Mutating a nanobody against a Nocardioides protein

The target was a 4'-phosphopantetheinyl transferase domain-containing protein from Nocardioides: MSAPAALVRVDALWRPGLDRAELRAAAEDLAGPLTRLCPRCAGTDHGRPRTADGALSLAYAAGLVVLARAEGTGLRLGVDVEPDPGVGPTPAGLADRAAWTRAEAVLKATGEGLRRDPTSVRADEAWTTALPLPPGWAGTLAVLPARPVEVRWRAHR

The starting nanobody, numbered sequentially and not by an antibody scheme, was: QLQLVESGGGLVQPGGSLRLSCEASGFISSILRMGWYRQAPGKQRELVAFIDRSGNTDYADSVKGRFTISRDNAKNTVYLQMNSLRPEDTAIYYCAAWAVIEGKISKYWGKGTPVTVSS

Predicted structure:
């Protein structure tokens, strides 16, 4: 009756102390060359690979890089991560960044990125799931079309 | 809560340059994106440039290559360097910030700083 759910692999690499370029290189060590994945550069034929490999998304922050990849075709992926220092002595709710990573992941999957106001993102635009990150982090995977996928998570320390 | 104060606007000749500043105060640790909009008289407010917490930037097509957004985290300030200014850049420039407060994404606006490009 129903087709098997598509498989999305999500790999997290923890590399404290590395800057953004070094984190990208670590992701390439894991997944092979990502040199054609250029997020929005100057030319229309040089930017993000026009979703030809639309089954790939990369996010990094503060010594973490997360790479989402899908087997097969027809999926568009978005992934976002943020440090989330929790509620400690700060006012309650100020550090809850799950809503942000959900909105940003959706905008990456749609290809709209920073140009769209994240307050405009609706819950039904994509299928989303929280990433199983440790305390102190928030992260979301978004998938288009908006249907559940099987997620295979691996953390590399 | 979160306050945004713009400065640096003024009168400049075509081809000139200006640097706008937007200083944030209050719950600044909650800010995840900052940027600039502009509004000319009788027109809709339009996106100019944004910068997120990781330093990624984006620009409206009409300003790409002429404007540069940057951030000084030590001063909690975002800058818009505007070069090669044209009369169509004349507008009130508004700083905007997005933050997550109490689990919700909230948007904040400055009061605006006027920029006039005229001979």
């Amino acid at each position: 009756m129903s087709a098997p759910a598509a498989l999305v692999r999500v790999d997290a690499l923890w590399r404290p102390g590395l800057d953004r370029a070094e984190l990208r290189a670590a992701a390439e060590d894991l997944a092979g060359p990502l040199t054609r994945l250029c997020p929005r550069c100057a030319g229309t034929d040089h930017g993000r690979p026009r979703t030809a490999d639309g089954a790939l998304s990369l996010a990094y922050a503060a010594g973490l890089v997360v790479l989402a990849r899908a087997e097969g075709t027809g999926l568009r992926l978005g992934v976002d991560v943020e440090p989330d220092p929790g509620v400690g002595p700060t006012p309650a709710g100020l550090a809850d960044r799950a809503a942000w990573t959900r909105a940003e992941a959706v905008l990456k999957a749609t290809g709209e990125g920073l140009r769209r106001d994240p307050t405009s993102v609706r819950a039904d635009e994509a299928w989303t799931t929280a990433l199983p990150l440790p305390p102190g982090w928030a992260g979301t995977l978004a998938v288009l079309p908006a249907r559940p996928v099987e997620v295979r998570w691996r953390a590399h320390r | 809560q979160l306050q945004l104060v713009e400065s640096g606007g003024g009168l400049v000749q075509p081809g000139g340059s200006l640097r706008l500043s937007c200083e944030a105060s209050g719950f600044i640790s909650s800010i995840l994106r900052m940027g600039w909009y502009r509004q000319a008289p009788g027109k809709q407010r339009e996106l100019v440039a944004f910068i997120d917490r990781s330093g990624n930037t984006d620009y409206a097509d009409s300003v790409k290559g002429r404007f540069t957004i940057s951030r000084d985290n030590a001063k909690n300030t975002v800058y818009l360097q505007m070069n090669s200014l044209r009369p169509e850049d004349t507008a009130i420039y508004y700083c905007a910030a997005w933050a997550v407060i109490e689990g919700k994404i909230s948007k904040y606006w400055g009061k605006g700083t006027p920029v006039t490009v005229s001979s």

All structures and binding effects here were predicted by a model, so experiments might tell a different story.

The first design made two mutations in the starting template, R33→Y in CDR1 and V100→L in CDR3, and was expected to be a far weaker binder. Binder R33 had lain against target W100, L114 and P118, formed a salt bridge with E104, and hydrogen-bonded to the backbone of L114 and R116. Binder V100 had rested on target W100. The mutant could not be placed reliably, and this design alone could not separate the two changes.

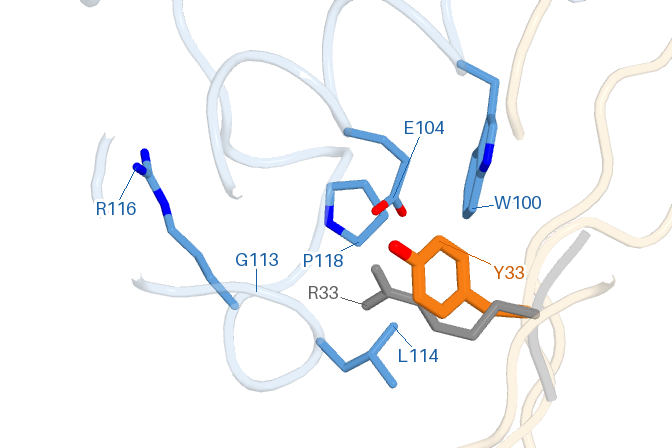
R33→Y, overlaid on the template's pose near target W100, E104 and L114, with the old side chain gray, the new one orange and target residues blue. Throughout, dashed lines are the polar contacts of just the one model drawn; a bond that most other predictions lack is treated as absent in the text.

Next came R33→Q alone, for which the prediction was a far weaker binder. No dependable pose emerged. Glutamine can donate hydrogen bonds, but it is shorter than arginine and neutral, so it probably could not replace the pairing with target E104.

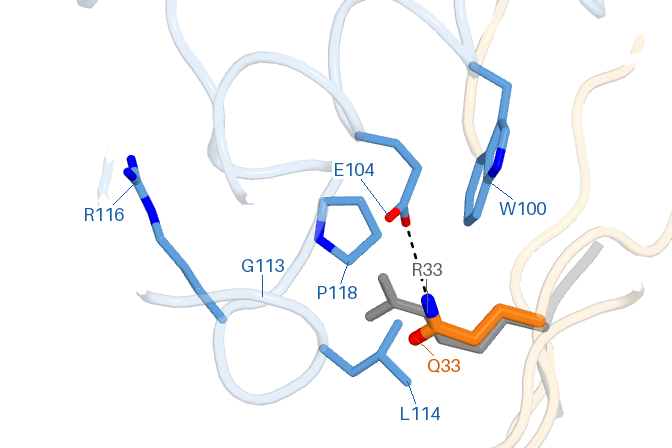
R33→Q beside target W100, E104, L114 and R116.

With R33→S, the nanobody was expected to be a much weaker binder, and its position on the target was uncertain. Serine presumably lacked both the charge to meet target E104 and the length to lie along W100 and P118.

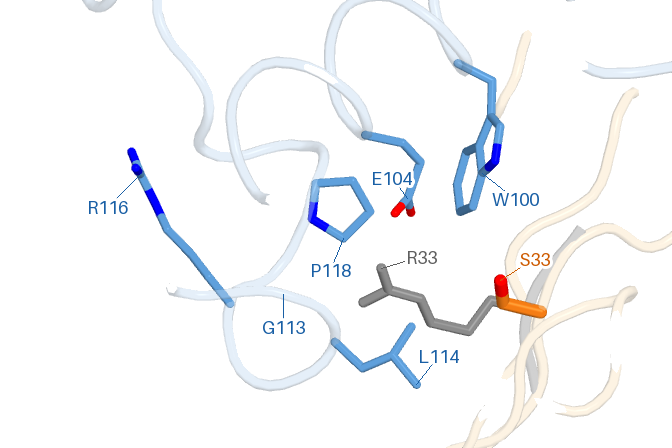
R33→S, overlaid on the template's pose, with target W100, E104 and P118.

Elsewhere in CDR1, S30→E gave what was predicted to be a far weaker binder. Binder S30 had only grazed target L94, and the mutant had no trustworthy pose. Such a faint original contact did not explain so large a loss.

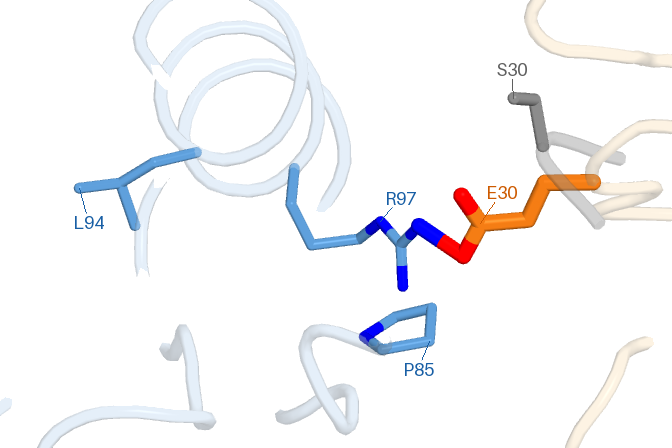
S30→E near target P85, L94 and R97.

The next design paired V100→I with I101→Y in CDR3 and was expected to be a weaker binder. In the template, binder V100 sat against target W100, while binder I101 just brushed target G93. Both replacements added bulk and may have crowded the loop, but the new complex was too uncertain to show this or to implicate either mutation.

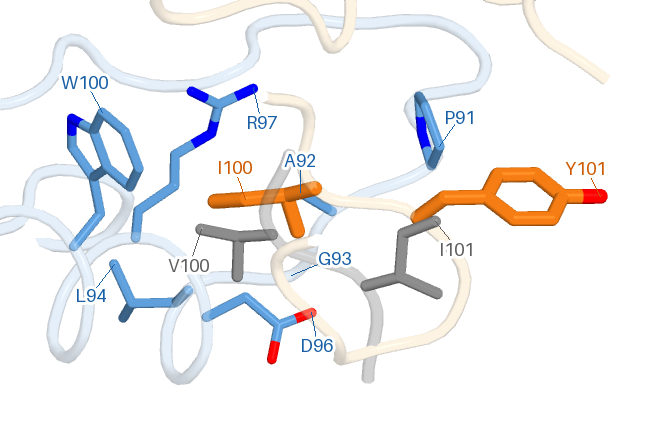
V100→I and I101→Y with target G93, D96, R97 and W100.

In CDR2, D58→N left predicted binding about the same. Binder D58 had leaned on target L114 and R115 and formed a salt bridge with the latter, whereas asparagine kept only the L114 contact. Meanwhile, binder K107 settled against target D117, and binder S29 lost its backbone hydrogen bond to target R97. The salt bridge seemed dispensable, perhaps because framework residue D61 also paired with target R115. The starting nanobody remained the template.

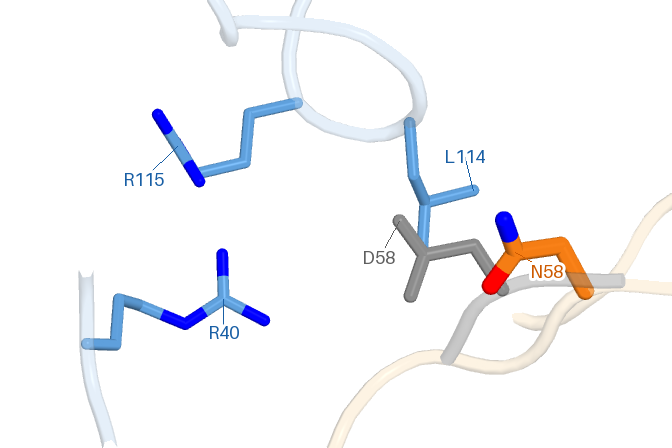
D58→N with target R40, L114 and R115.

Combining S54→T in CDR2 with W98→Y in CDR3 produced a design expected to be a stronger binder. Binder position 54 only skimmed target R20 and Y60, before and after. Binder Y98 kept the tryptophan's contacts with target W100, D117 and P118, including a hydrogen bond to D117, and also reached T119. Binder I101 now rested on target G93, although binder K64 came near the like-charged target R40. The contacts suggested that tyrosine, an aromatic ring with a polar tip, suited this patch, but neither mutation was tried alone. Both were carried forward in the new template.

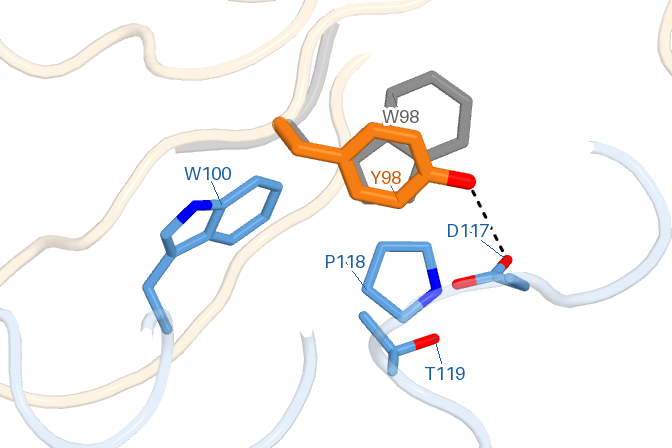
W98→Y among target W100, D117, P118 and T119.

On this template, R33→Y was tried by itself, and a far weaker binder was predicted. The arginine had been touching target W100 and P118 while pairing with E104, and with tyrosine the model found no convincing placement. As with glutamine and serine, a likely cause was the loss of a long, positively charged side chain.

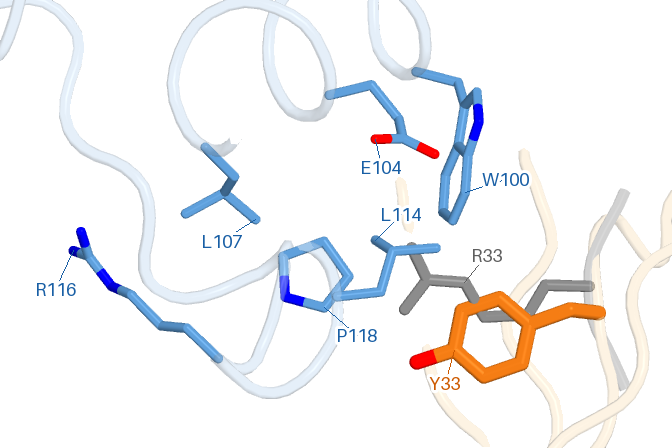
R33→Y with target W100, E104, L107 and P118.

The Y98→I design was expected to be a weaker binder. Isoleucine held on to target P118 but gave up W100, T119 and D117, hydrogen bond included. The rest of CDR3 adjusted: binder V100, E102 and G103 gained contacts with target D96, while binder I101 left target G93 and binder I105 left target A99. Those gains apparently could not make up for a broad ring with a hydrogen-bond donor, which tryptophan and tyrosine both supplied.

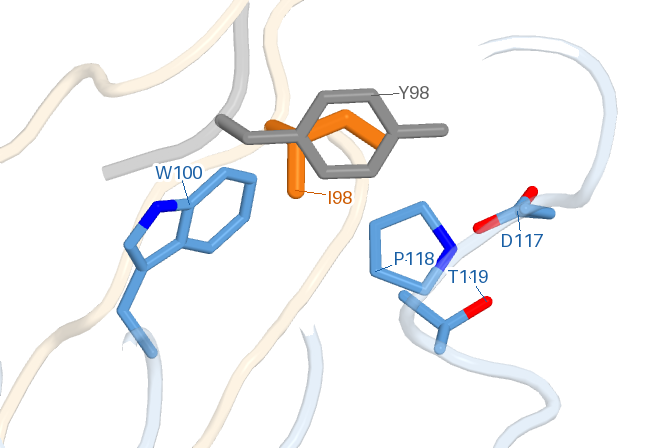
Y98→I beside target W100, D117, P118 and T119.

Back in CDR2, N56→W led to a weaker predicted binder. Binder N56 had hydrogen-bonded to target R20, whereas the tryptophan lay against target R40 in a shifted pose. Binder I101 came away from target G93, and binder K64 no longer sat near target R40. The large ring probably cost more, by breaking a polar contact and moving the nanobody, than its new packing returned.

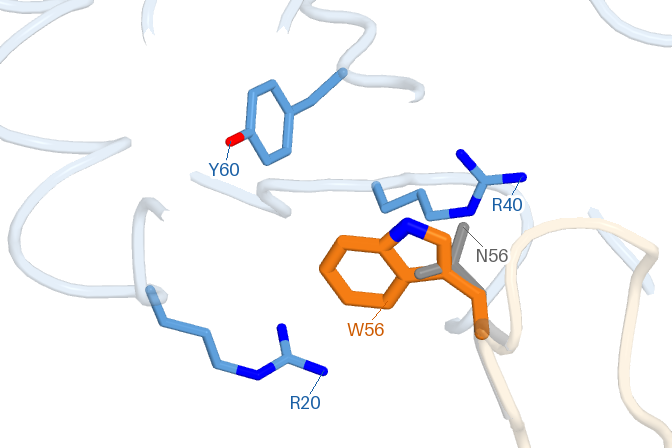
N56→W, with the old binder overlaid on the new pose, near target R20, R40 and Y60.

Changing CDR3 by I105→E was expected to make a far weaker binder. Binder I105 had nestled against target A99, W100 and T119, and the glutamate version could not be positioned with confidence. Putting a charge on this largely nonpolar patch would plausibly strip away its water without offering a partner in return.

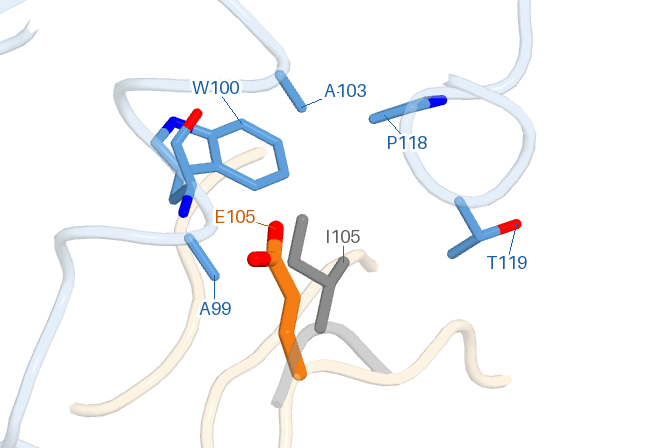
I105→E, overlaid on the template's pose, with target A99, W100 and T119.

For D58→W, the expectation was a weaker binder. In this template, binder D58 rested only on target L114. Tryptophan touched both L114 and R115, and the like-charge approach of binder K64 to target R40 disappeared, so the contacts did not account for the loss. Since asparagine had been tolerated earlier, bulk seemed a likelier cause than the missing charge.

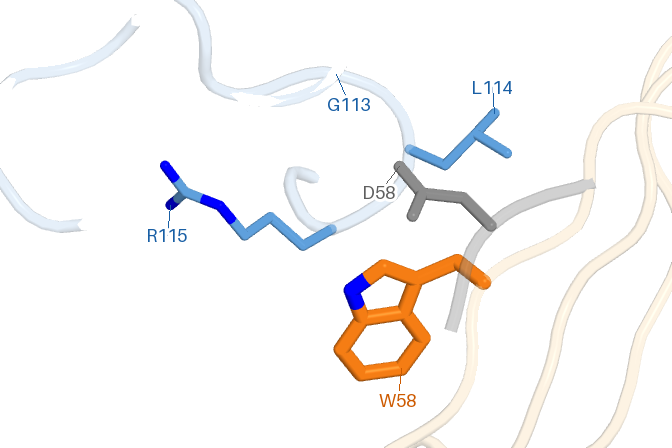
D58→W next to target G113, L114 and R115.

Another design joined R53→Q in CDR2 to I105→V in CDR3, and it was expected to be a much weaker binder. Binder R53 had formed a salt bridge with target E82, despite lying near the positive target R97, and binder I105 had covered target A99, W100 and T119. No reliable complex was obtained. Losing the charge pair, shortening the hydrophobic side chain, or both could have been responsible.

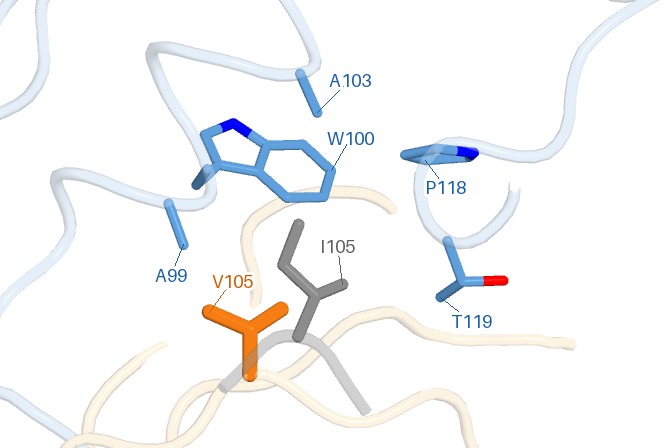
I105→V, overlaid on the template's pose, near target A99, W100 and T119.

Within CDR3, V100→L together with K107→L yielded a far weaker predicted binder. Binder V100 had touched target W100, and binder K107 had made a salt bridge with target D117. The mutant's pose was unresolved. Removing the lysine's charge was a plausible cause, but leucine at binder position 100 was never tried alone and might also have fitted poorly.

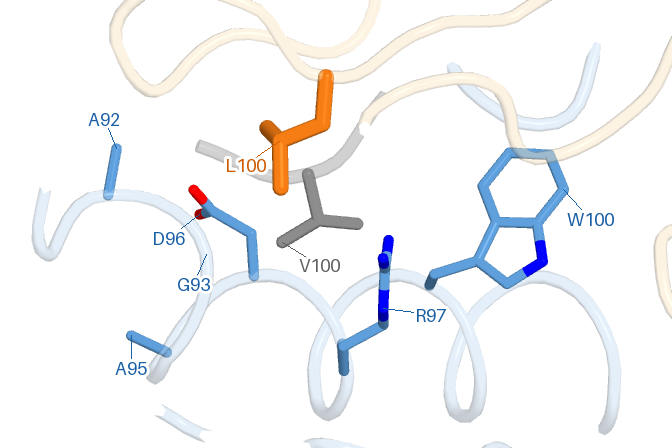
V100→L with target G93, D96, R97 and W100.

In CDR1, L32→Y was expected to give a stronger binder. Leucine had lain against target R97 and W100, and tyrosine kept those contacts while extending to E82. Its ring may have suited the flat arginine and tryptophan surfaces, with its hydroxyl at home near the glutamate. Binder S29 lost its backbone hydrogen bond to target R97, but binder R53 and K64 were no longer close to the like charges of target R97 and R40, respectively. Target D96 gained packing from binder V100 and backbone hydrogen bonds with binder E102 and G103, although the same contacts had not rescued Y98→I. This design became the template.

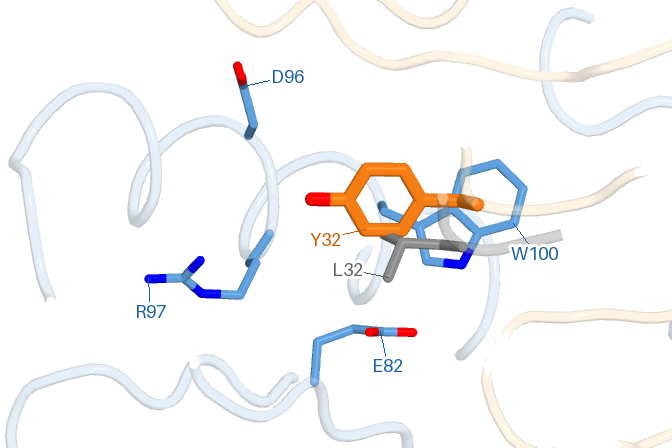
L32→Y among target E82, D96, R97 and W100.

That template, carrying L32→Y, S54→T and W98→Y, was the best design overall. It was expected to be a far stronger binder than the starting nanobody, and its interface was modelled with moderate confidence.

Its sequence was: QLQLVESGGGLVQPGGSLRLSCEASGFISSIYRMGWYRQAPGKQRELVAFIDRTGNTDYADSVKGRFTISRDNAKNTVYLQMNSLRPEDTAIYYCAAYAVIEGKISKYWGKGTPVTVSS

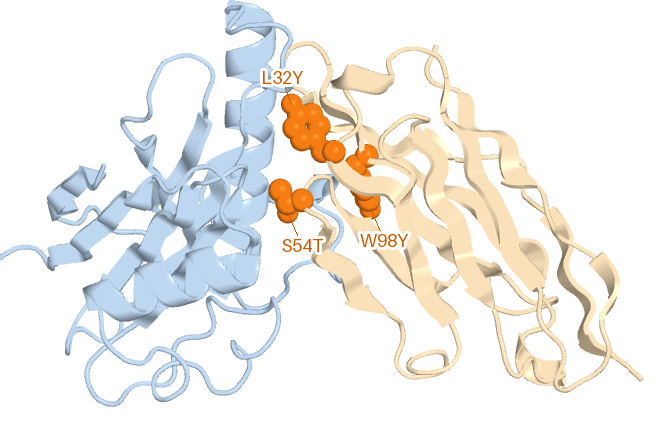
The whole final complex, with the target pale blue, the binder pale orange, and the side chains from L32→Y, S54→T and W98→Y as orange spheres.

Taken together, the predictions favored a binder that surrounded target W100 with aromatic and aliphatic side chains: tyrosine at 32, a hydrogen-bonding aromatic at 98, valine at 100 and isoleucine at 105. The clearest preference was for arginine at binder position 33, lying along target W100 and pairing with E104. The salt bridges from binder R53 to target E82 and from binder K107 to target D117 looked worth keeping, though these residues, like binder V100, were only changed alongside others. Small polar side chains were favored at binder positions 56 and 58, facing target R20 and the L114–R115 loop respectively, and the charge at 58 appeared optional.

The predictions argued against replacing binder R33, putting glutamate at binder position 30 or 105, placing tryptophan at 56 or 58, and trading the ring at 98 for isoleucine. They favored modest changes that preserved the charge pairs and extended the existing packing around target W100.